A phenylalanine on a loop of the target, an archaeal 16S rRNA aminocarboxypropyltransferase, offers its aromatic ring to the 120-residue nanobody that serves as our starting binder.

Target sequence: MELHVRYEGDDDPTKCTARKLARFDLTELHRTDRAAPRGVILNPHADQALSPADAPRAEDRGLVALDCSWESAERAMFTLGGIHRALPFLVAGNPVNFGRPMELTTVEALAAALCIFGQDAYAEEILSKFTWGHTFLELNEEPLRRYAECEDSAEVVAVQGEYLDRE

Starting binder: QVQLQESGGGLVQPGGSLRLSCAASGSSGEILAMGWYRQDPGKGRELVALILSDGYKVYAGSVKGRFTISRDNAKNTVYLEMSSLKPEDTAVYYCNAKFAEDEFTAVYFWGQGTQVTVSS

Here is the predicted structure of the unmutated complex.
Amino acid sequence: MELHVRYEGDDDPTKCTARKLARFDLTELHRTDRAAPRGVILNPHADQALSPADAPRAEDRGLVALDCSWESAERAMFTLGGIHRALPFLVAGNPVNFGRPMELTTVEALAAALCIFGQDAYAEEILSKFTWGHTFLELNEEPLRRYAECEDSAEVVAVQGEYLDRE
Amino acid sequence: QVQLQESGGGLVQPGGSLRLSCAASGSSGEILAMGWYRQDPGKGRELVALILSDGYKVYAGSVKGRFTISRDNAKNTVYLEMSSLKPEDTAVYYCNAKFAEDEFTAVYFWGQGTQVTVSS
Repeated sequence: MELHVRYEGDDDPTKCTARKLARFDLTELHRTDRAAPRGVILNPHADQALSPADAPRAEDRGLVALDCSWESAERAMFTLGGIHRALPFLVAGNPVNFGRPMELTTVEALAAALCIFGQDAYAEEILSKFTWGHTFLELNEEPLRRYAECEDSAEVVAVQGEYLDRE
Repeated sequence: QVQLQESGGGLVQPGGSLRLSCAASGSSGEILAMGWYRQDPGKGRELVALILSDGYKVYAGSVKGRFTISRDNAKNTVYLEMSSLKPEDTAVYYCNAKFAEDEFTAVYFWGQGTQVTVSS
């Protein structure tokens, strides 16, 4: 499965998870919407949750994460081809947003999608480039495993409801 | 620098209970989480339970419903109440603390480990 990132490059390059993955030849970076493959696009603005049903398209056309502003991700719904999907409920493992719902770095977003597609070894590989990366999988082991057992987006949405009621 | 000291391990019969304690001393920035990992000989450490700085709790599926993590912030101490213990819970249990070293890196501290043995 090819991993891609549509990124704006507006942050400190040394902290950008997408740039670090590209240096290890784990992702391909794209600076324009036109350059990015028309695969599965991880976009928080999407109406439909990511599910195992999206795996064939991601395998055939690629998996694309957005590493850009909230506003740019919103525009990407109209300007970046492919099928757009929102990740289901997950908890961040990165130090900036540790424990916060849905505040994922680019590497966490890609790893989550890989887990949902049954590509756990690949998710571990990309996260291994970050000292905190394995913690993301530890925090989310149960929900990710259950999302990966779903057939479609509706089932993923049903499962995530069990995790939305935090104490 | 942070030091972690575990206590409360031991030998217990199946179905029994134990309470592990871990006291933290020192400081290394903003705390993200504390909790417990366990390790069988020749295997990697696996997460058992974490309690996050906001009180959110995460459990391994194999212990969910049987183990309870809690924290006493005044004493910088976390507890693991283990009940309905099974032979497969036999392991060395390590206290772990996760700190944000800065906005880009995390640093982890480990205790020395305490043995829990569940056998008849």

Numbering runs sequentially along each chain, without an antibody scheme. All structures and outcomes here are computed, and none has been checked by experiment.

That ring, target Phe98, meets binder Leu32 and Ala33 in CDR1 and Leu52 in CDR2. CDR2 also reaches target Leu139 and Arg166, the framework meets target Glu138 and Glu142, and CDR3 touches target Lys15, Val96 and Thr135. Each variant edits the best binder so far, called the reference, and is compared with it.

Does A33L+L52I reduce binding to the target?

Result: Yes, predicted binding falls, and the reference stays. Binder Ala33 and Leu52 both rest against target Phe98, and the variant has no reliable pose. Added bulk or altered branching may crowd the ring.

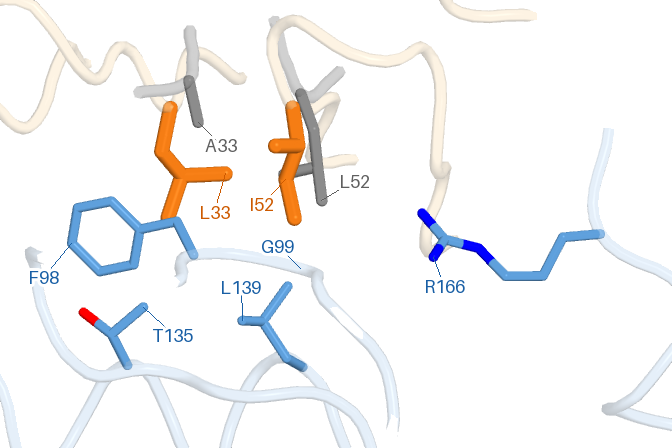
A33L+L52I near target Phe98, Gly99 and Leu139, with old side chains gray, new ones orange and target residues blue. Only one of the repeated predictions is pictured each time, with dashes for its possible hydrogen bonds; the text goes by what most predictions agree on, which may be fewer bonds.

Does L50I+V58N make the binder stick better?

Result: No, modelled binding is worse. In CDR2, Val58 lies against target Leu139 and Leu50 grazes it. The variant cannot be placed with confidence, perhaps because polar asparagine suits that hydrophobic contact poorly.

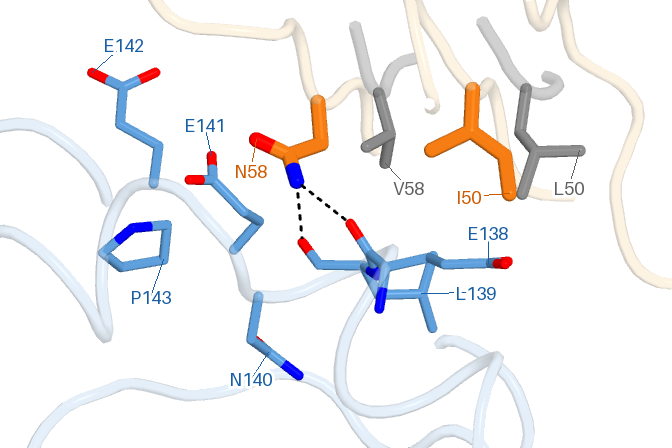
L50I+V58N near target Glu138, Leu139 and Glu142.

Would Y108F give a stronger or weaker binder?

Result: Stronger, by prediction, and it becomes the reference. Tyr108 in CDR3 hydrogen-bonds to target Thr135, whereas phenylalanine only brushes target Thr131, Trp132 and Thr135. The contacts do not explain the gain, but the hydroxyl appears dispensable.

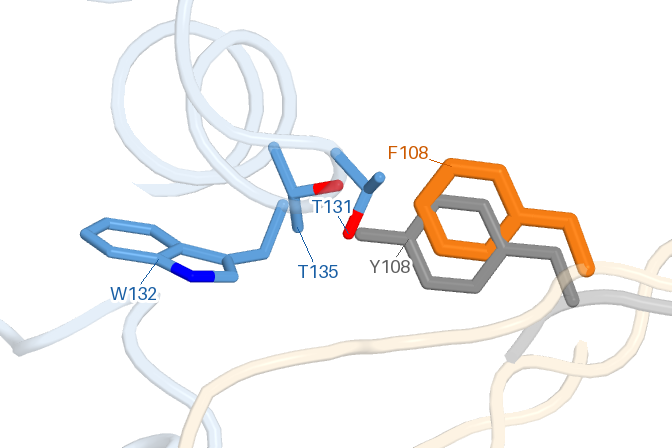
Y108F beside target Thr131, Trp132 and Thr135.

Does A100I weaken binding?

Result: Yes, predicted binding drops sharply. Ala100 in CDR3 lightly touches target Pro95, and with isoleucine no dependable pose emerges. The loop probably lacks room for a larger, branched side chain here.

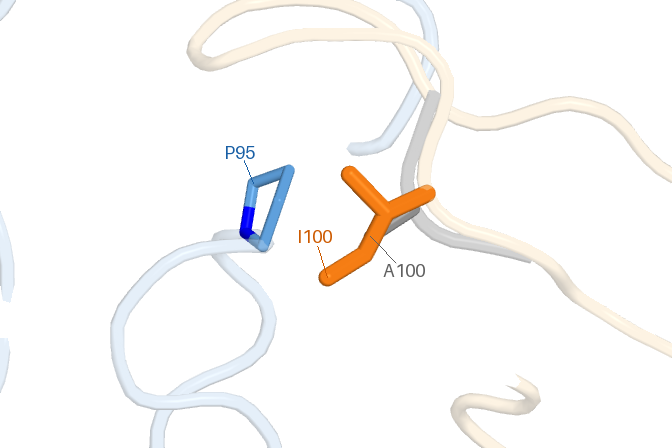
A100I beside target Pro95.

Does E103L+F104H improve the binder's grip?

Result: No, the computed grip is far worse. In the reference's CDR3, Glu103 meets target Val96, while Phe104 contacts target Lys15 and forms a backbone hydrogen bond to target Trp132. The variant's placement is uncertain, and either edit could be responsible.

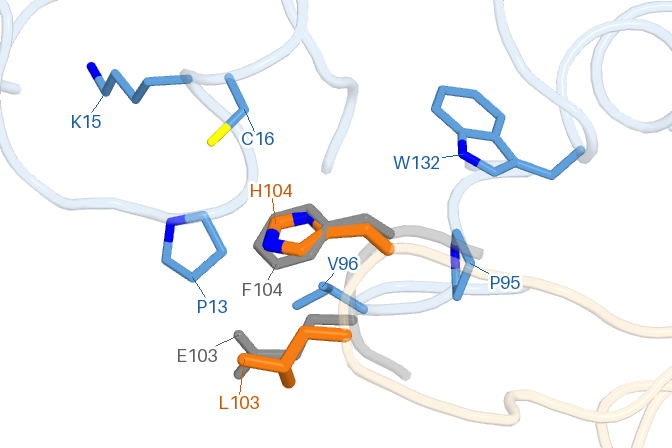
E103L+F104H near target Lys15, Val96 and Trp132.

With A33Y+E103Q, would you expect a stronger or weaker binder?

Result: Much weaker in the prediction, with no trustworthy pose. Tyrosine may not fit where binder Ala33 meets target Phe98, though binder Glu103, beside target Val96, also loses its charge.

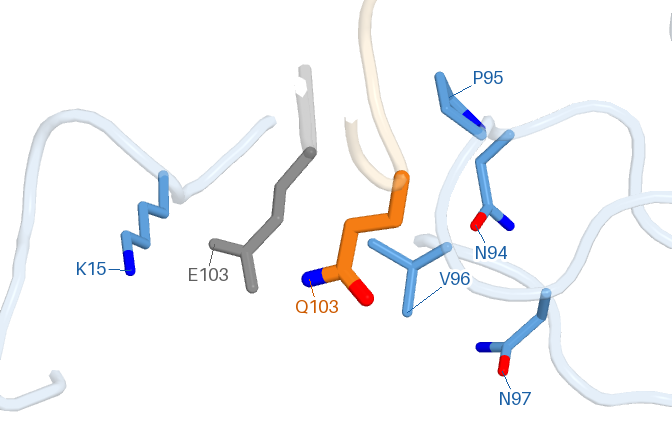
E103Q near target Lys15, Pro95 and Val96, with the variant laid onto the earlier design's pose.

Does L50F+D54N reduce binding?

Result: Yes, modelled binding declines. In CDR2, position 54 trades a salt bridge with target Arg166 for a hydrogen bond to the backbone of target Gly99, and Phe50 finds no steady partner. Binder Tyr56 gains target Val91, but CDR3 loses contacts with target Val96 and Thr131. The losses plausibly outweigh the gains.

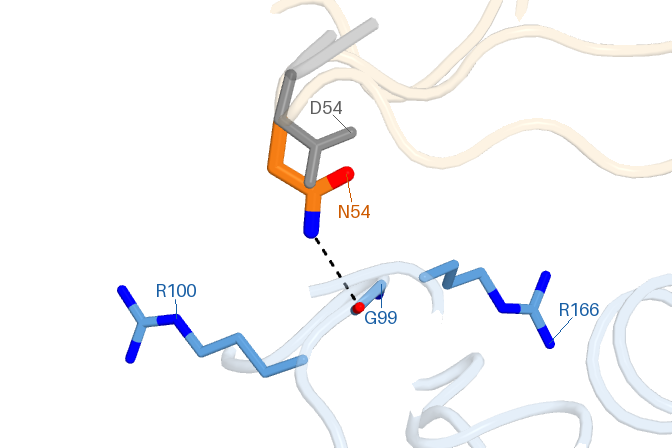
D54N near target Gly99, Arg100 and Arg166.

Does Y56F help the binder stick?

Result: No, predicted binding stays roughly where it was, and the edit is not kept. Either ring at this CDR2 position leans on target Arg166, suggesting that the hydroxyl adds little.

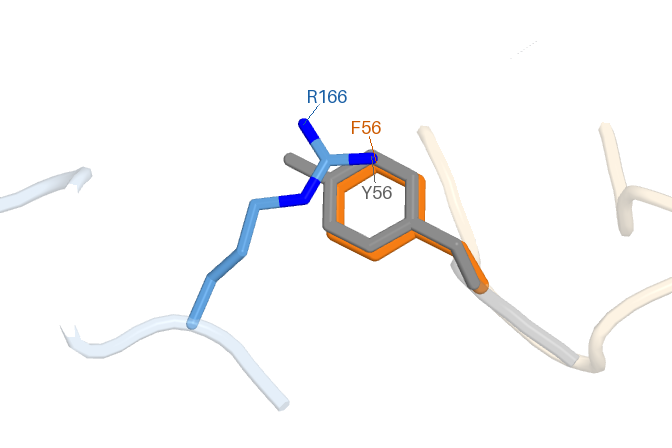
Y56F beside target Arg166.

Would you call Y56H+A106R stronger or weaker?

Result: Far weaker, as modelled, and without a settled pose. Binder Tyr56 lies against target Arg166, and Ala106 in CDR3 makes a backbone hydrogen bond to target Thr131. A long, charged arginine might disrupt that close approach, but histidine may share the blame.

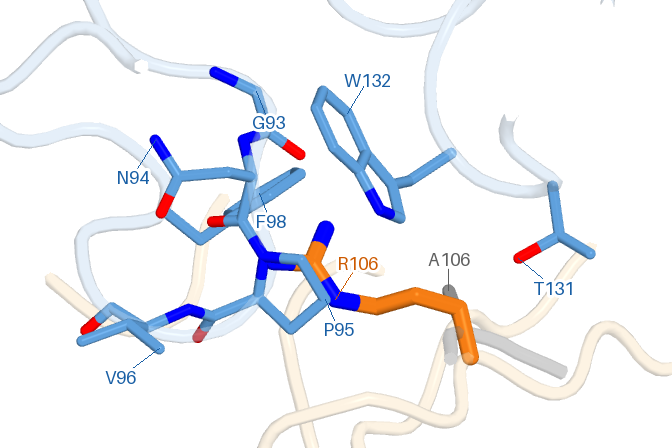
A106R near target Pro95, Thr131 and Trp132, with the variant laid onto the earlier design's pose.

Does Y56F+F104L lower affinity?

Result: No, predicted affinity rises, and both edits are carried forward. Binder Phe56 still meets target Arg166. Leu104 shifts its packing from target Lys15 to Cys16 and keeps the backbone bond to target Trp132. Since Y56F alone changes little, leucine is the likely source of the gain.

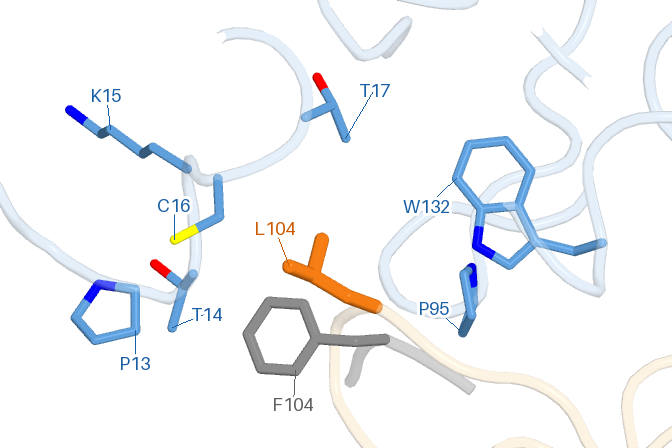
F104L near target Lys15, Cys16 and Trp132.

Does D102H make the binder hold on better?

Result: No, computed binding is much worse, and no convincing pose remains. Asp102 in CDR3 only skims target Pro95, which hardly explains so large a loss. It may instead support the loop's shape.

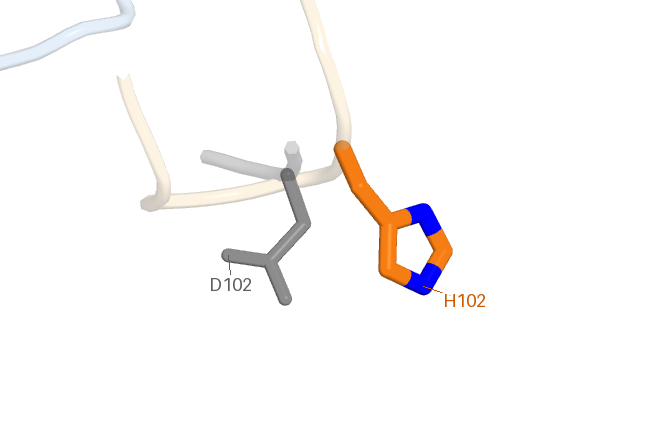
D102H, with no target residue close enough to be drawn.

Is the binder stronger or weaker with L52E+F56M?

Result: Much weaker by prediction, with its position unresolved. Glutamate brings a charge to where binder Leu52 meets target Phe98, and burying it is probably costly. Methionine also removes the ring that lies against target Arg166.

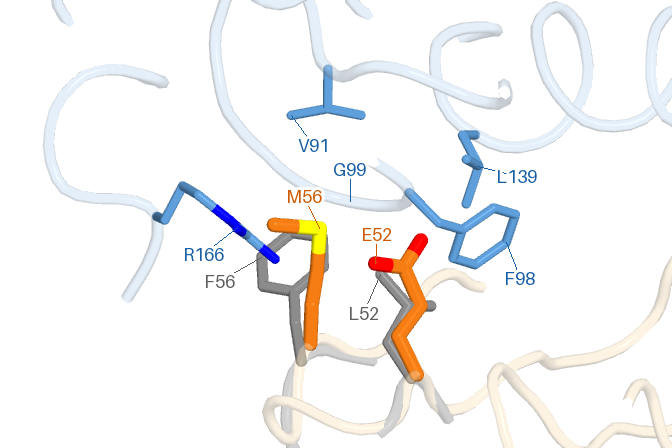
L52E+F56M near target Phe98, Gly99 and Arg166, with the variant laid onto the earlier design's pose.

Does T105D+F108R reduce binding?

Result: Yes, predicted binding falls steeply. In CDR3, Thr105 grazes target Pro95, Thr131 and Trp132, while Phe108 rests on target Thr131. The variant has no reliable placement, possibly because two new charges suit this uncharged patch poorly.

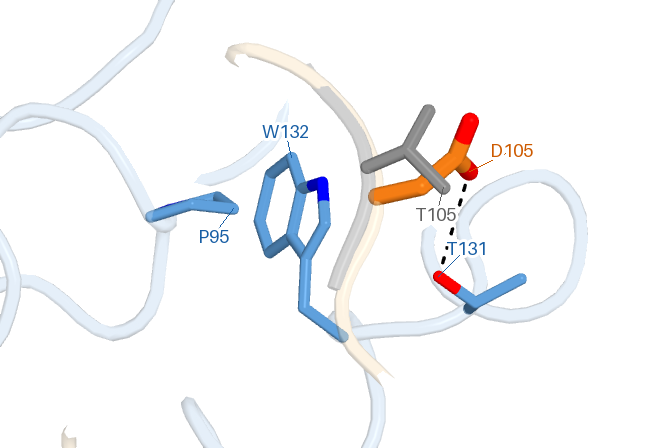
T105D near target Pro95, Thr131 and Trp132.

Does V58F+T105N tighten binding?

Result: Yes, modelled binding improves, making this the reference. Binder Phe58 keeps the contact with target Leu139 and may cover it more fully, while Asn105 touches the target only lightly. Elsewhere, binder Lys98 gains target Phe98, binder Glu103 gains target Lys15, and binder Leu104 moves from target Cys16 to Thr14. Neither edit can be credited alone.

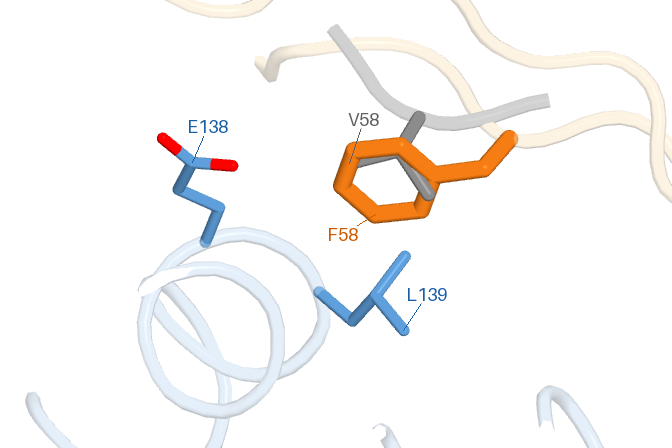
V58F beside target Glu138 and Leu139.

Would L52A+E103G leave the binder stronger or weaker?

Result: Stronger in the prediction, and both edits stay. Binder Ala52 still meets target Phe98, now joined by binder Leu50, and binder Phe56 gains target Val91 and Gly99. Removing the Glu103 side chain gives up packing and a salt bridge with target Lys15, but also takes a negative charge away from target Asp12. Closer CDR2 packing and reduced repulsion could both contribute.

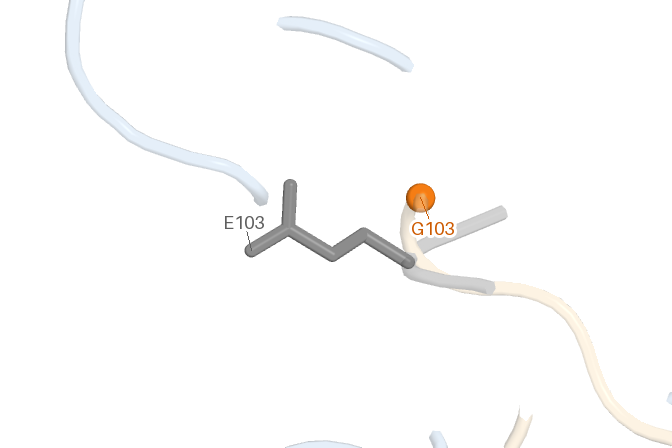
E103G, with the old binder laid onto the new pose and no target residue close enough to be drawn.

Does F56Q+G103A weaken binding?

Result: No, computed binding increases, and this becomes the reference. Binder Gln56 replaces ring packing with a hydrogen bond to the backbone of target Gly99, and Ala103 brushes target Lys15, Pro95 and Val96. Binder Phe58 gains target Gly99, binder Leu50 loses target Phe98, and binder Leu104 trades target Pro95 and Val96 for Cys16. The new bond may help anchor CDR2, though its effect is not isolated.

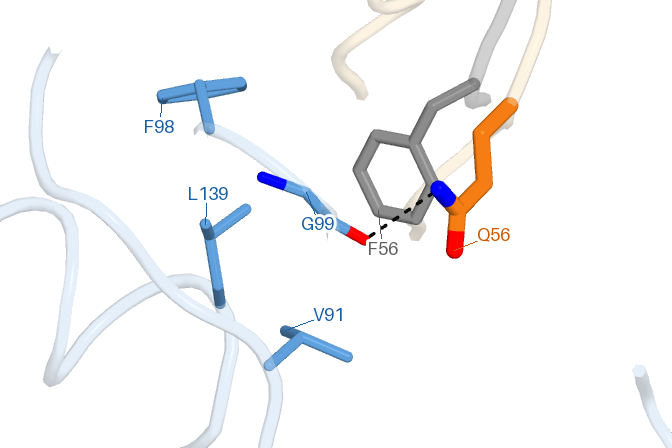
F56Q near target Val91, Phe98 and Gly99.

Does F58V+A103D make the binder stick better?

Result: No, predicted binding is far worse. Binder Val58 keeps target Leu139 but loses Gly99, while Asp103 lies against target Val96. Less hydrophobic coverage and a restored negative charge may both hurt. Yet earlier references carry Val58 with an acidic residue at 103, so the size of the loss is not fully explained.

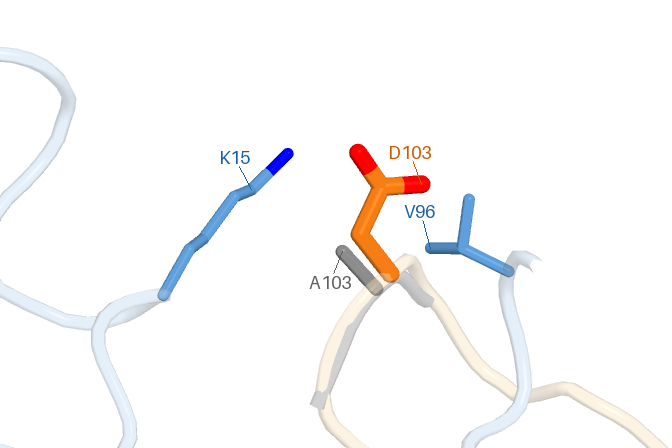
A103D beside target Lys15 and Val96.

Would A33F+F108I produce a stronger or weaker binder?

Result: Far weaker, as computed, with no credible pose. Phenylalanine may crowd target Phe98 where binder Ala33 fits, and isoleucine removes the binder ring that now rests on target Trp132. Either could account for the loss.

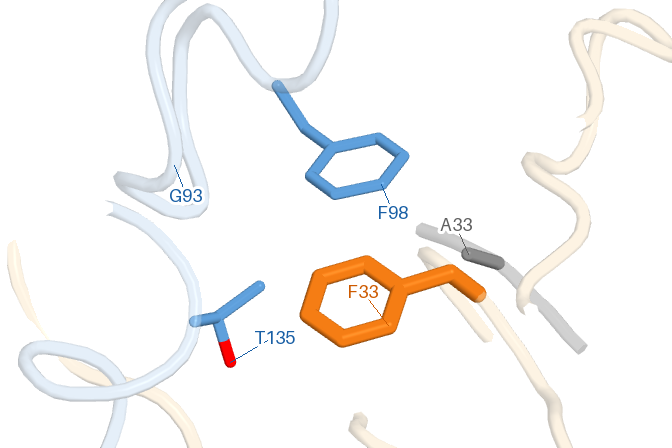
A33F near target Gly93, Phe98 and Thr135.

The best design overall carries L52A+Y56Q+V58F+E103A+F104L+T105N+Y108F. Its interface is modelled with confidence, and it is predicted to bind far better than the starting nanobody.

Final binder: QVQLQESGGGLVQPGGSLRLSCAASGSSGEILAMGWYRQDPGKGRELVALIASDGQKFYAGSVKGRFTISRDNAKNTVYLEMSSLKPEDTAVYYCNAKFAEDALNAVFFWGQGTQVTVSS

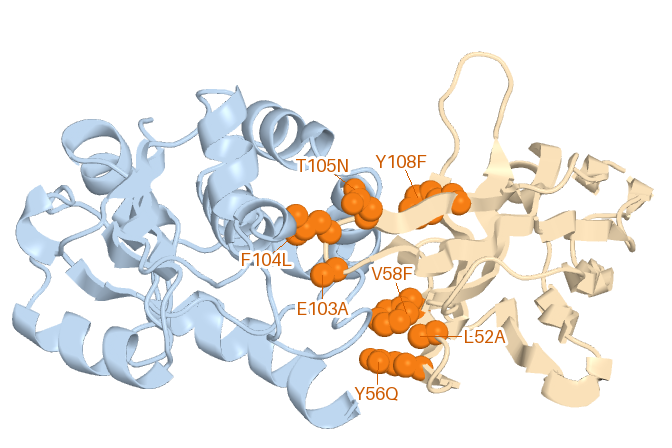
The whole final complex, with the target pale blue, the binder pale orange and side chains that differ from the start as orange spheres.

The predictions favor a binder that surrounds target Phe98 with Leu32, Lys98 and small side chains at 33 and 52. Beside them, they favor glutamine at binder position 56 to bond with the backbone of target Gly99, and an aromatic ring at 58 over target Leu139. The framework's Tyr37 and Leu47 meet target Glu138, and its Lys64 pairs with target Glu142, though no variant tests these contacts.

In CDR3, the predictions favor a small, neutral residue at 103, leucine at 104 against target Lys15 and Cys16, and phenylalanine at 108 against target Trp132. Backbone hydrogen bonds from binder Leu104 and Ala106 tie the loop to target Trp132 and Thr131.

The clearest edits to avoid are A100I and D102H, each costly alone despite little contact with the target. On the less certain evidence of paired edits, the predictions also disfavor bulk at binder position 33, asparagine at 58, and new charges at 52, 103, 105, 106 or 108.